Working notes on a minibinder for a Lactuca deoxynucleoside kinase domain-containing protein

The target is a deoxynucleoside kinase domain-containing protein from Lactuca, and the binder is a 70-residue minibinder. Every structure and every binding outcome below is computed from modelled complexes; none has been measured.

Target sequence: MDENQVFPKVDVHYNGTFVPNPLVYFALEVLQLNEDANEFVFFDFIKYVEKLIDFRCKHVYFYIPEARLSERLQTLQNKCDYSEFLEVANAYRHVDVYIDHDNEPIFEWIQKEQPNNE
Starting design: SLEEIGRKFTELRRRFPGLDKEARKSLREARRFPGDPELRRRIYRRVDETKDPEGRRLFRETIELAYADQ

Folding the sequences together gives this model.
């Protein structure tokens, strides 16, 4: 636990791509947010991030860094997702957010990785 | 290894940003469909068509690593 941390650390991984088998995100850029995520509602949080990275955040995901991406990757698309995101962020004091720029659904990749690769 | 793929891909994108879109597409295709020989030939054709010799080398190495980890 980082005793000097006032609010959860959120790292936004962007300008990259998800690659399957296994699922990983290869980011060119990572930005640590300088605001407390607890102070936002979902819509304002997304607009804040979009302004900082200068990319649309159409498909957004988050997970806990110590788990495999395919097992802990969760969507961040609505108010309910945001509540869960905050719960994770507050519990672990660190959350990674991933911006998918490829408009390709990665949900199918998660399912395929579990049983076998095709 | 995934670490090696990531390092090569990052180097390629940083040094040859004009290749980013094609390399990203090819990397995803190689990992998504590793047993598709026609796709594999098409990917290596994209590599061979890359004009800058150093960019072509990095692109090829990235794709080779992507297929080898299967």
């Amino acid at each position: 636990m980082d005793e000097n941390q006032v609010f959860p650390k959120v790292d936004v991984h962007y300008n990259g791509t998800f690659v399957p088998n296994p699922l990983v995100y290869f980011a060119l850029e990572v930005l640590q947010l300088n605001e407390d995520a607890n102070e936002f509602v979902f819509f304002d949080f997304i607009k804040y991030v979009e302004k900082l990275i200068d990319f649309r955040c159409k498909h957004v995901y988050f997970y806990i860094p110590e788990a495999r991406l395919s097992e802990r990757l969760q969507t961040l698309q609505n108010k309910c997702d945001y509540s869960e995101f905050l719960e994770v962020a507050n519990a672990y004091r660190h959350v990674d957010v991933y911006i998918d720029h490829d408009n390709e659904p990665i949900f199918e990749w998660i399912q395929k990785e579990q049983p076998n690769n095709e | 290894s995934l670490e090696e793929i990531g390092r090569k891909f990052t180097e390629l994108r940083r040094r040859f940003p004009g290749l980013d879109k094609e390399a990203r597409k090819s990397l995803r295709e190689a990992r998504r469909f590793p047993g598709d020989p026609e796709l594999r030939r098409r990917i290596y054709r994209r590599v061979d068509e890359t004009k800058d010799p150093e960019g072509r080398r990095l692109f090829r190495e990235t794709i080779e690593l992507a297929y080898a980890d299967q």

Trial 1 makes three replacements in the starting design, I5V + F9Y + R28K. The variant's predicted affinity probably rises above that of the starting design. Val5 and Tyr9, on the binder's first helix, keep the old contacts: both pack on the target's Phe26, and Tyr9 also on its Thr17. On the second helix, Lys28 keeps Arg28's hydrogen bond to Thr17 and its salt bridges to Asp102 and Glu104, and adds packing on Pro20. Arg32 loses its salt bridge to the target's Glu108. Each replacement preserves the character of the side chain, which likely explains why the interface survives, but not which one helps. All three carry forward.

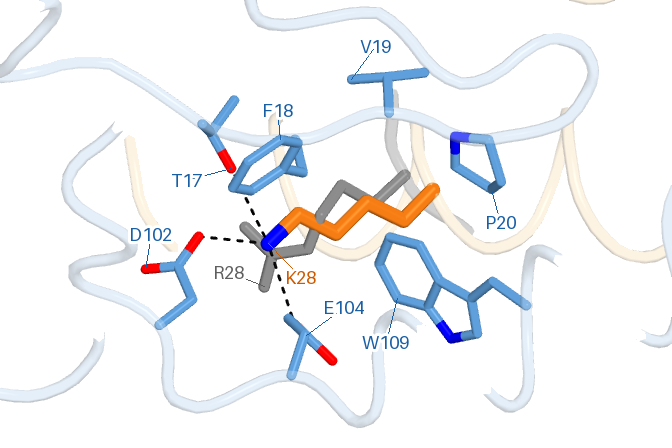
Close-up of R28K, with the old side chain gray, the new one orange and the target's residues, including Thr17, Asp102, Glu104 and Trp109, blue. Throughout, dashed lines are the polar contacts of just the one model drawn; a bond that most other predictions lack is treated as absent in the text.

Trial 2 tests Y9Q + R13E + K28E. This variant should bind the target far less tightly than the working design, according to the prediction. Before the change, Tyr9 packs on the target's Thr17 and Phe26, Arg13 hydrogen-bonds to Asn15, and Lys28 pairs with Asp102 and Glu104. The model cannot place the variant reliably, so its new contacts are unknown. A likely contributor is charge: Glu28 would face two acidic target residues. The working design stays as it is.

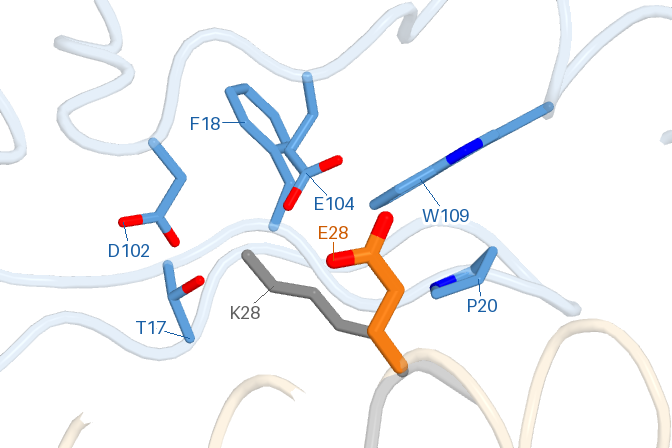
K28E laid onto the earlier design's pose, near the target's Thr17, Asp102, Glu104 and Trp109.

Trial 3 combines V5I + G6H on the first helix. Relative to the working design, the pair is predicted to make the interaction with the target neither stronger nor weaker. Ile5 packs on the target's Phe26 just as Val5 does. Gly6 hardly contacts Phe26, whereas His6 packs on it and its side chain hydrogen-bonds to the backbone of Ala27. The contacts do not explain why this brings no predicted gain. Neither replacement is kept.

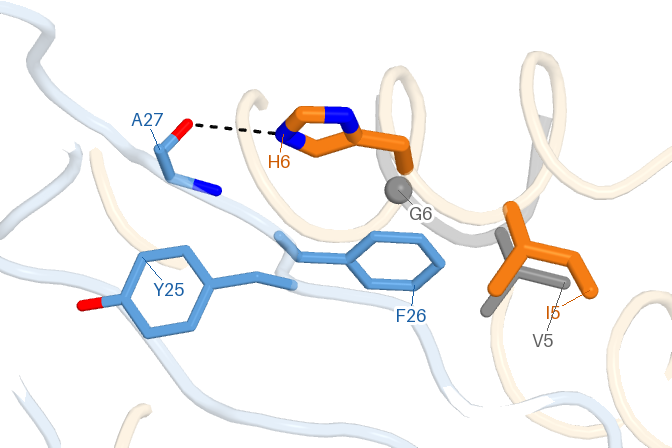
Close-up of G6H and V5I beside the target's Tyr25, Phe26 and Ala27.

Trial 4 brings back G6H, now with R14L. The complex between the target and this variant is predicted to bind more tightly than the working design. His6 makes the same contacts as in trial 3, with Phe26 and the Ala27 backbone. Arg14, also on the first helix, has no steady target contact; Leu14 packs on the target's Leu28. Leu2 also gains packing on Val24. A nonpolar side chain plausibly suits Leu28 better than a charged one, though the pair is not separated. Both replacements carry forward.

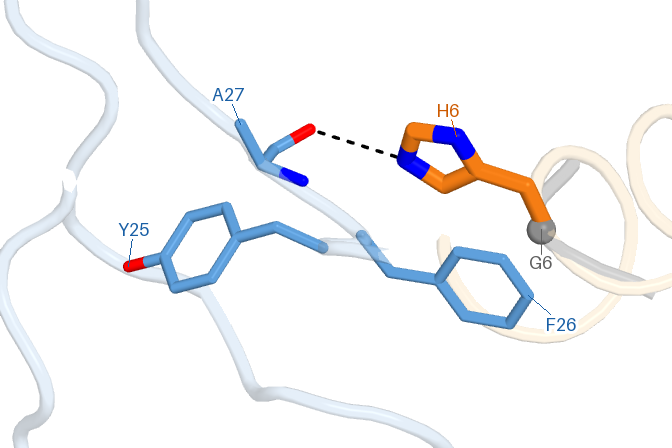
Close-up of G6H beside the target's Tyr25, Phe26 and Ala27.

Trial 5 tests H6I + L14M + K28M + R31V. The variant's predicted affinity probably sinks far below that of the working design. Four established contact points change at once: His6 at Phe26 and Ala27, Leu14 at Leu28, Lys28 at Thr17, Asp102 and Glu104, and Arg31, on the second helix, at Val19, Pro20 and Asn21. No dependable placement is predicted for the variant. Met28 and Val31 cannot replace the charges they remove, which is a probable part of the loss. Nothing is kept.

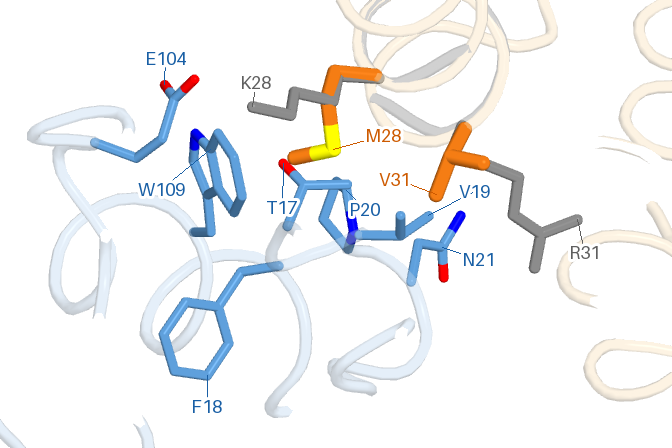
K28M and R31V laid onto the earlier design's pose, near the target's Thr17, Pro20, Asn21 and Glu104.

Trial 6 makes four replacements, H6D + R13K + R31K + R32M. The prediction is that this variant should bind the target less tightly than the working design. Lys13 and Lys31 retain the listed contacts of the arginines. Met32 still packs on the target's Pro20 and Trp109 and adds Lys112. Asp6 keeps Phe26 but loses the hydrogen bond to the Ala27 backbone, and Leu2 no longer reaches Val24. The lost polar contact at position 6 is the likeliest visible cause, though the four are not separated. The working design stands.

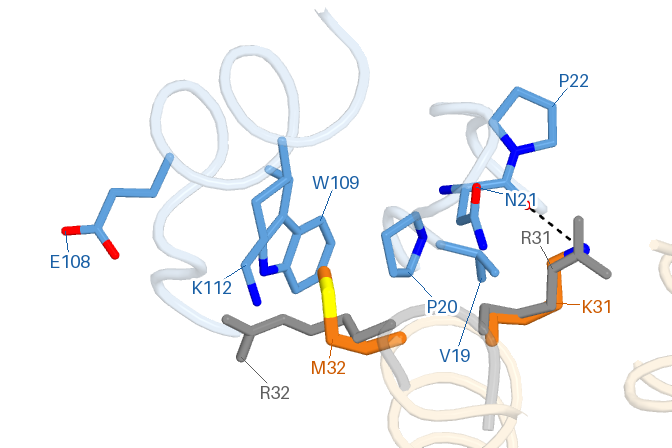
Close-up of R31K and R32M beside the target's Pro20, Asn21, Trp109 and Lys112.

Trial 7 pairs R13L with R31Q. Relative to the working design, this is predicted to make the interaction with the target much weaker. Arg13's side chain hydrogen-bonds to Asn15, including its backbone; Leu13 packs on Leu28 instead, while Leu14 loses its own packing there. Gln31 still packs on Val19 and Pro20 and keeps its backbone hydrogen bond to Asn21, but the side-chain bond to the Asn21 backbone is gone. Losing polar contacts at both loop asparagines probably matters. Neither replacement is kept.

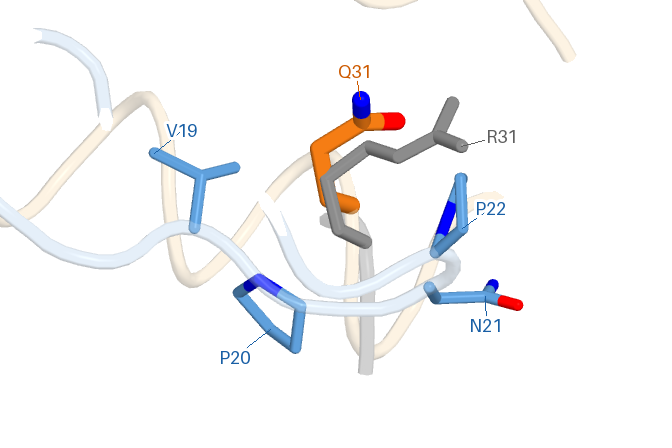
Close-up of R31Q beside the target's Val19, Pro20, Asn21 and Pro22.

Trial 8 tests H6Y + R24H. The complex between the target and this variant is predicted to bind far less tightly than the working design. His6 starts with its Phe26 and Ala27 contacts, and Arg24, on the second helix, packs on Thr17 and forms a salt bridge with Asp102. The variant's pose is too uncertain to read contacts from. Histidine usually carries less positive charge than arginine, so a weaker pairing with Asp102 is one possible reason. The working design is unchanged.

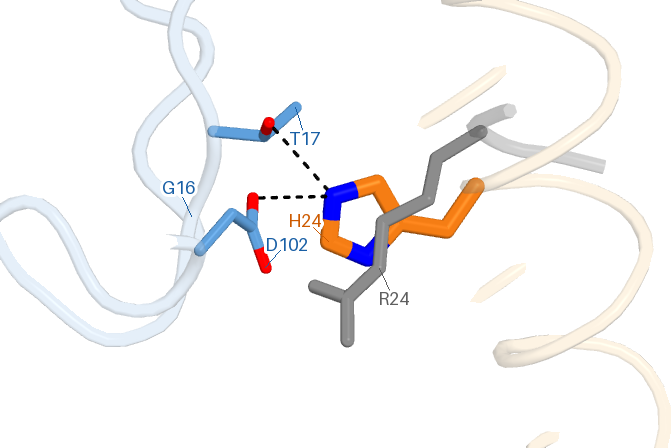
Close-up of R24H beside the target's Gly16, Thr17 and Asp102.

Trial 9 tests H6A + Y9F + L14R + K28R. The variant's predicted affinity probably falls far below that of the working design. Ala6 still touches Phe26 but loses the hydrogen bond to the Ala27 backbone. Phe9 keeps both of Tyr9's packing contacts, and Arg14 still packs on Leu28. Arg28 holds its hydrogen bond and salt bridges but gives up packing on Thr17, Pro20 and Glu104. These modest changes do not fully account for so large a predicted drop. None is kept.

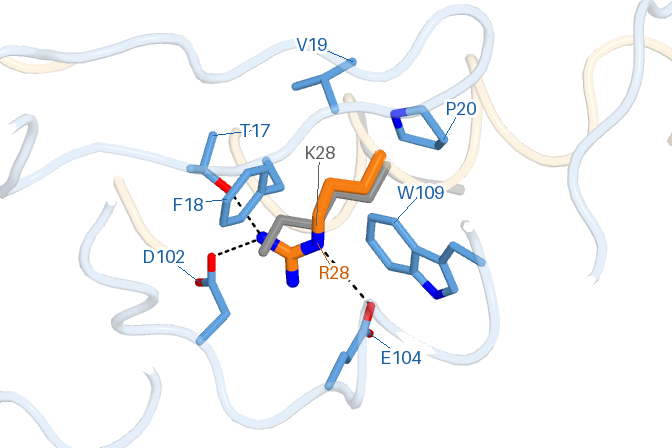
Close-up of K28R beside the target's Thr17, Pro20, Asp102, Glu104 and Trp109.

Trial 10 pairs L14A with R32K. This variant should, by prediction, bind the target less tightly than the working design. Leu14 packs on the target's Leu28, but Ala14 makes no steady contact. At position 32, on the second helix, arginine packs on Pro20 and Trp109, while lysine keeps only Trp109. Alanine is probably too small to fill leucine's place, although the lysine may share the cost. Both are dropped.

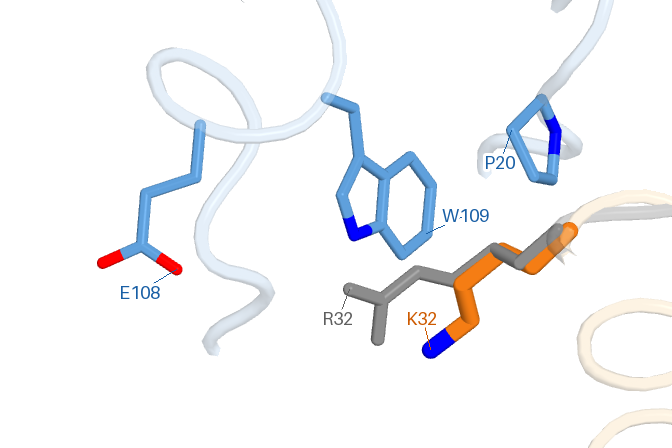
Close-up of R32K beside the target's Pro20, Glu108 and Trp109.

Trial 11 repeats R32K, this time with R13H. Relative to the working design, the pair is predicted to make the interaction with the target much weaker. Lys32 now keeps both Pro20 and Trp109. His13 loses Arg13's hydrogen bonds to Asn15 and packs on Leu28, while Leu14 loses its contact there and Leu2 leaves Val24. The lost polar contacts at Asn15 are the likelier source of the drop. The working design stays.

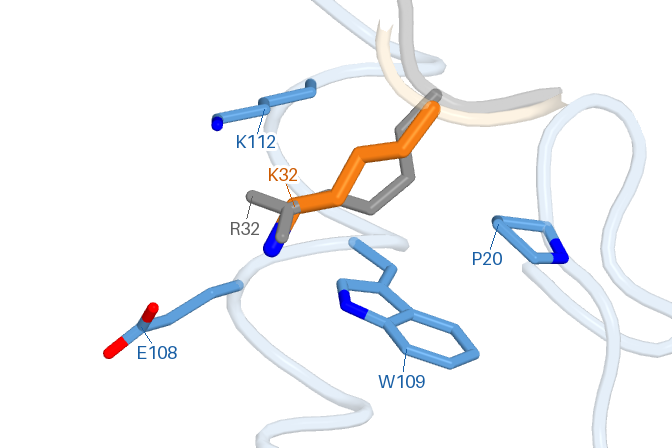
Close-up of R32K beside the target's Pro20, Glu108, Trp109 and Lys112.

Trial 12 tests neighbouring replacements, R31V + R32N. The complex between the target and this variant is predicted to bind far less tightly than the working design. Val31 keeps Pro20 and the backbone hydrogen bond to Asn21, but loses Val19 and the side-chain bond to the Asn21 backbone. Asn32 loses Trp109, though its backbone now hydrogen-bonds to Lys112. Shorter side chains probably leave both sites less well covered. Neither is kept.

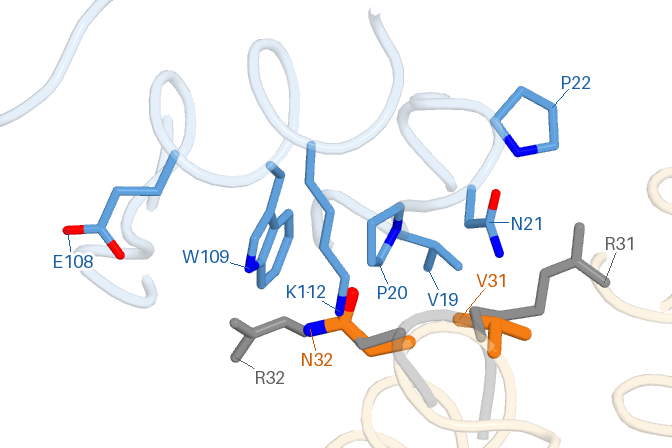
Close-up of R31V and R32N beside the target's Val19, Pro20, Asn21, Trp109 and Lys112.

Trial 13 makes four replacements, L14V + R24L + L27I + R31K. The variant's predicted affinity probably drops far below that of the working design. Val14 has no steady contact with Leu28. Leu24 keeps Thr17 but loses Asp102 and the salt bridge. Leu27, on the second helix, packs on Val19 and Phe26, whereas Ile27 only grazes Val19. Lys31 loses its backbone hydrogen bond to Asn21 but keeps the side-chain one. An uncharged leucine cannot pair with Asp102, a likely part of the loss. All four are dropped.

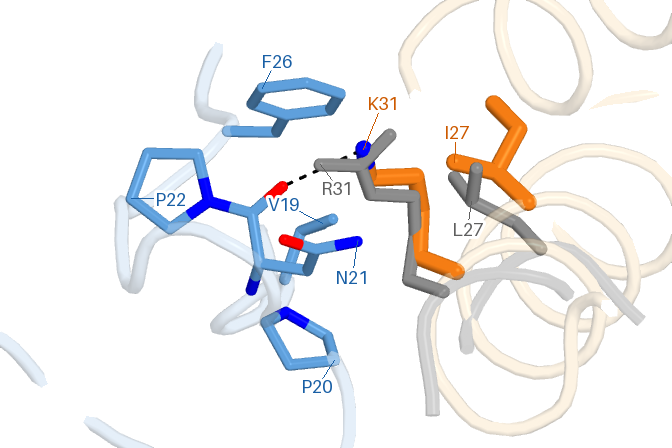
Close-up of R31K and L27I beside the target's Val19, Pro20, Asn21 and Phe26.

Trial 14 pairs R13Y with R24M. This variant should bind the target far less tightly than the working design, again by prediction. Tyr13 packs on Leu28 in place of Arg13's hydrogen bonds to Asn15, and Leu14 loses its own contact with Leu28. Met24 still packs on Thr17 but has no salt bridge to Asp102. Two polar anchors go together, which probably explains the drop without showing which matters more. The working design stays.

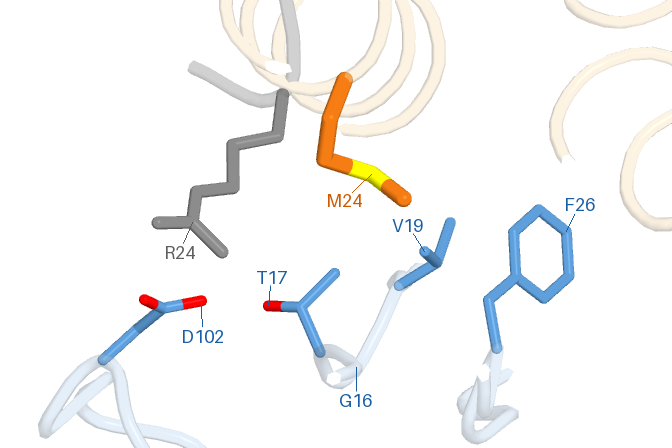
Close-up of R24M beside the target's Gly16, Thr17, Val19 and Asp102.

Trial 15 tests V5I + K8L + T10N + R32L. Relative to the working design, these four are predicted to make the interaction with the target stronger. Ile5 keeps Phe26, and position 8 has no steady target contact before or after. Thr10 hardly meets Leu28; Asn10 packs on it and its side chain hydrogen-bonds to the Ala27 backbone. Leu32 keeps Pro20 and Trp109, and its backbone hydrogen-bonds to Lys112. Arg32 has no salt bridge left to lose here, so a nonpolar leucine plausibly fits. All four carry forward, with their shares unresolved.

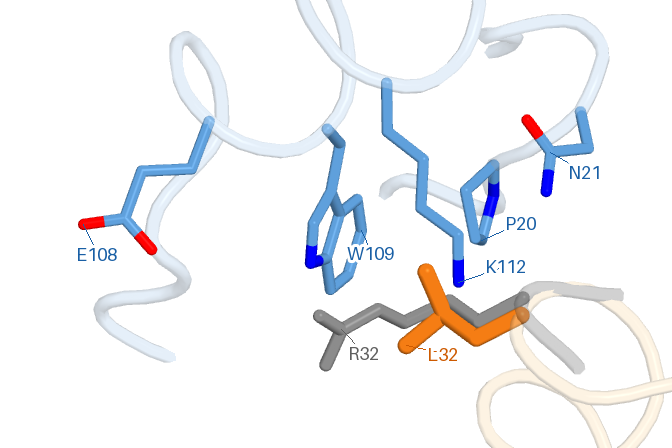
Close-up of R32L beside the target's Pro20, Asn21, Trp109 and Lys112.

Trial 16 tests H6F + L14N + R24M + L27I. The complex between the target and this variant is predicted to bind far less tightly than the working design. Phe6 packs on Val19, Val24 and Phe26 but loses the hydrogen bond to the Ala27 backbone. Asn14 has no steady contact, Met24 loses the Asp102 salt bridge, and Ile27 loses Phe26. Ile5 also leaves Phe26, and Asn10 loses its hydrogen bond. The added nonpolar packing probably does not repay these losses. None is kept.

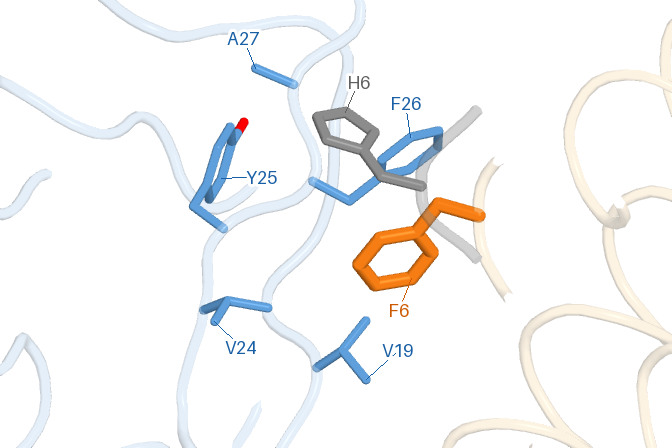
Close-up of H6F beside the target's Val19, Val24, Phe26 and Ala27.

The best design overall is therefore the one from trial 15, predicted to bind much more tightly than the starting design. It differs from the start by G6H, K8L, F9Y, T10N, R14L, R28K and R32L; position 5 is back to isoleucine.

Final design: SLEEIHRLYNELRLRFPGLDKEARKSLKEARLFPGDPELRRRIYRRVDETKDPEGRRLFRETIELAYADQ

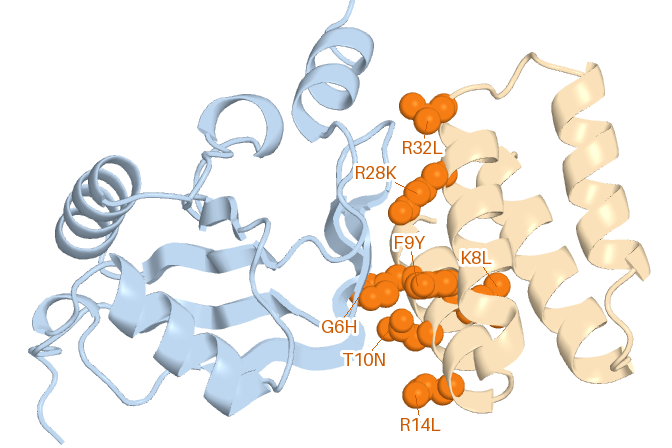
The whole final complex, with the target pale blue, the binder pale orange and the side chains that differ from the start shown as orange spheres.

The predictions favor a binder that joins a nonpolar patch to a few well-placed polar contacts. On the first helix, position 5 needs a branched nonpolar side chain against the target's Phe26, and valine or isoleucine serves. Position 9 needs an aromatic one for Phe26 and Thr17. Histidine at 6 and asparagine at 10 add hydrogen bonds to the Ala27 backbone, and leucine at 14 covers Leu28. Arginine at 13 holds Asn15; lysine keeps those contacts, but only in a weaker combination.

On the second helix, arginine at 24 pairs with Asp102, leucine at 27 packs on Val19 and Phe26, and lysine at 28 answers Asp102 and Glu104. Arginine at 31 grips Val19, Pro20 and Asn21. Position 32 lies against Pro20 and Trp109, where leucine appears in the best design.

The changes to avoid are acidic or uncharged side chains at 28, loss of the positive charge at 24, loss of the Asn15 hydrogen bonds at 13, and small or polar replacements at 14. Isoleucine at 27 loses contact both times it appears. Because every trial changes several residues together, these are leanings, not isolated effects; single replacements would be the clearest next test.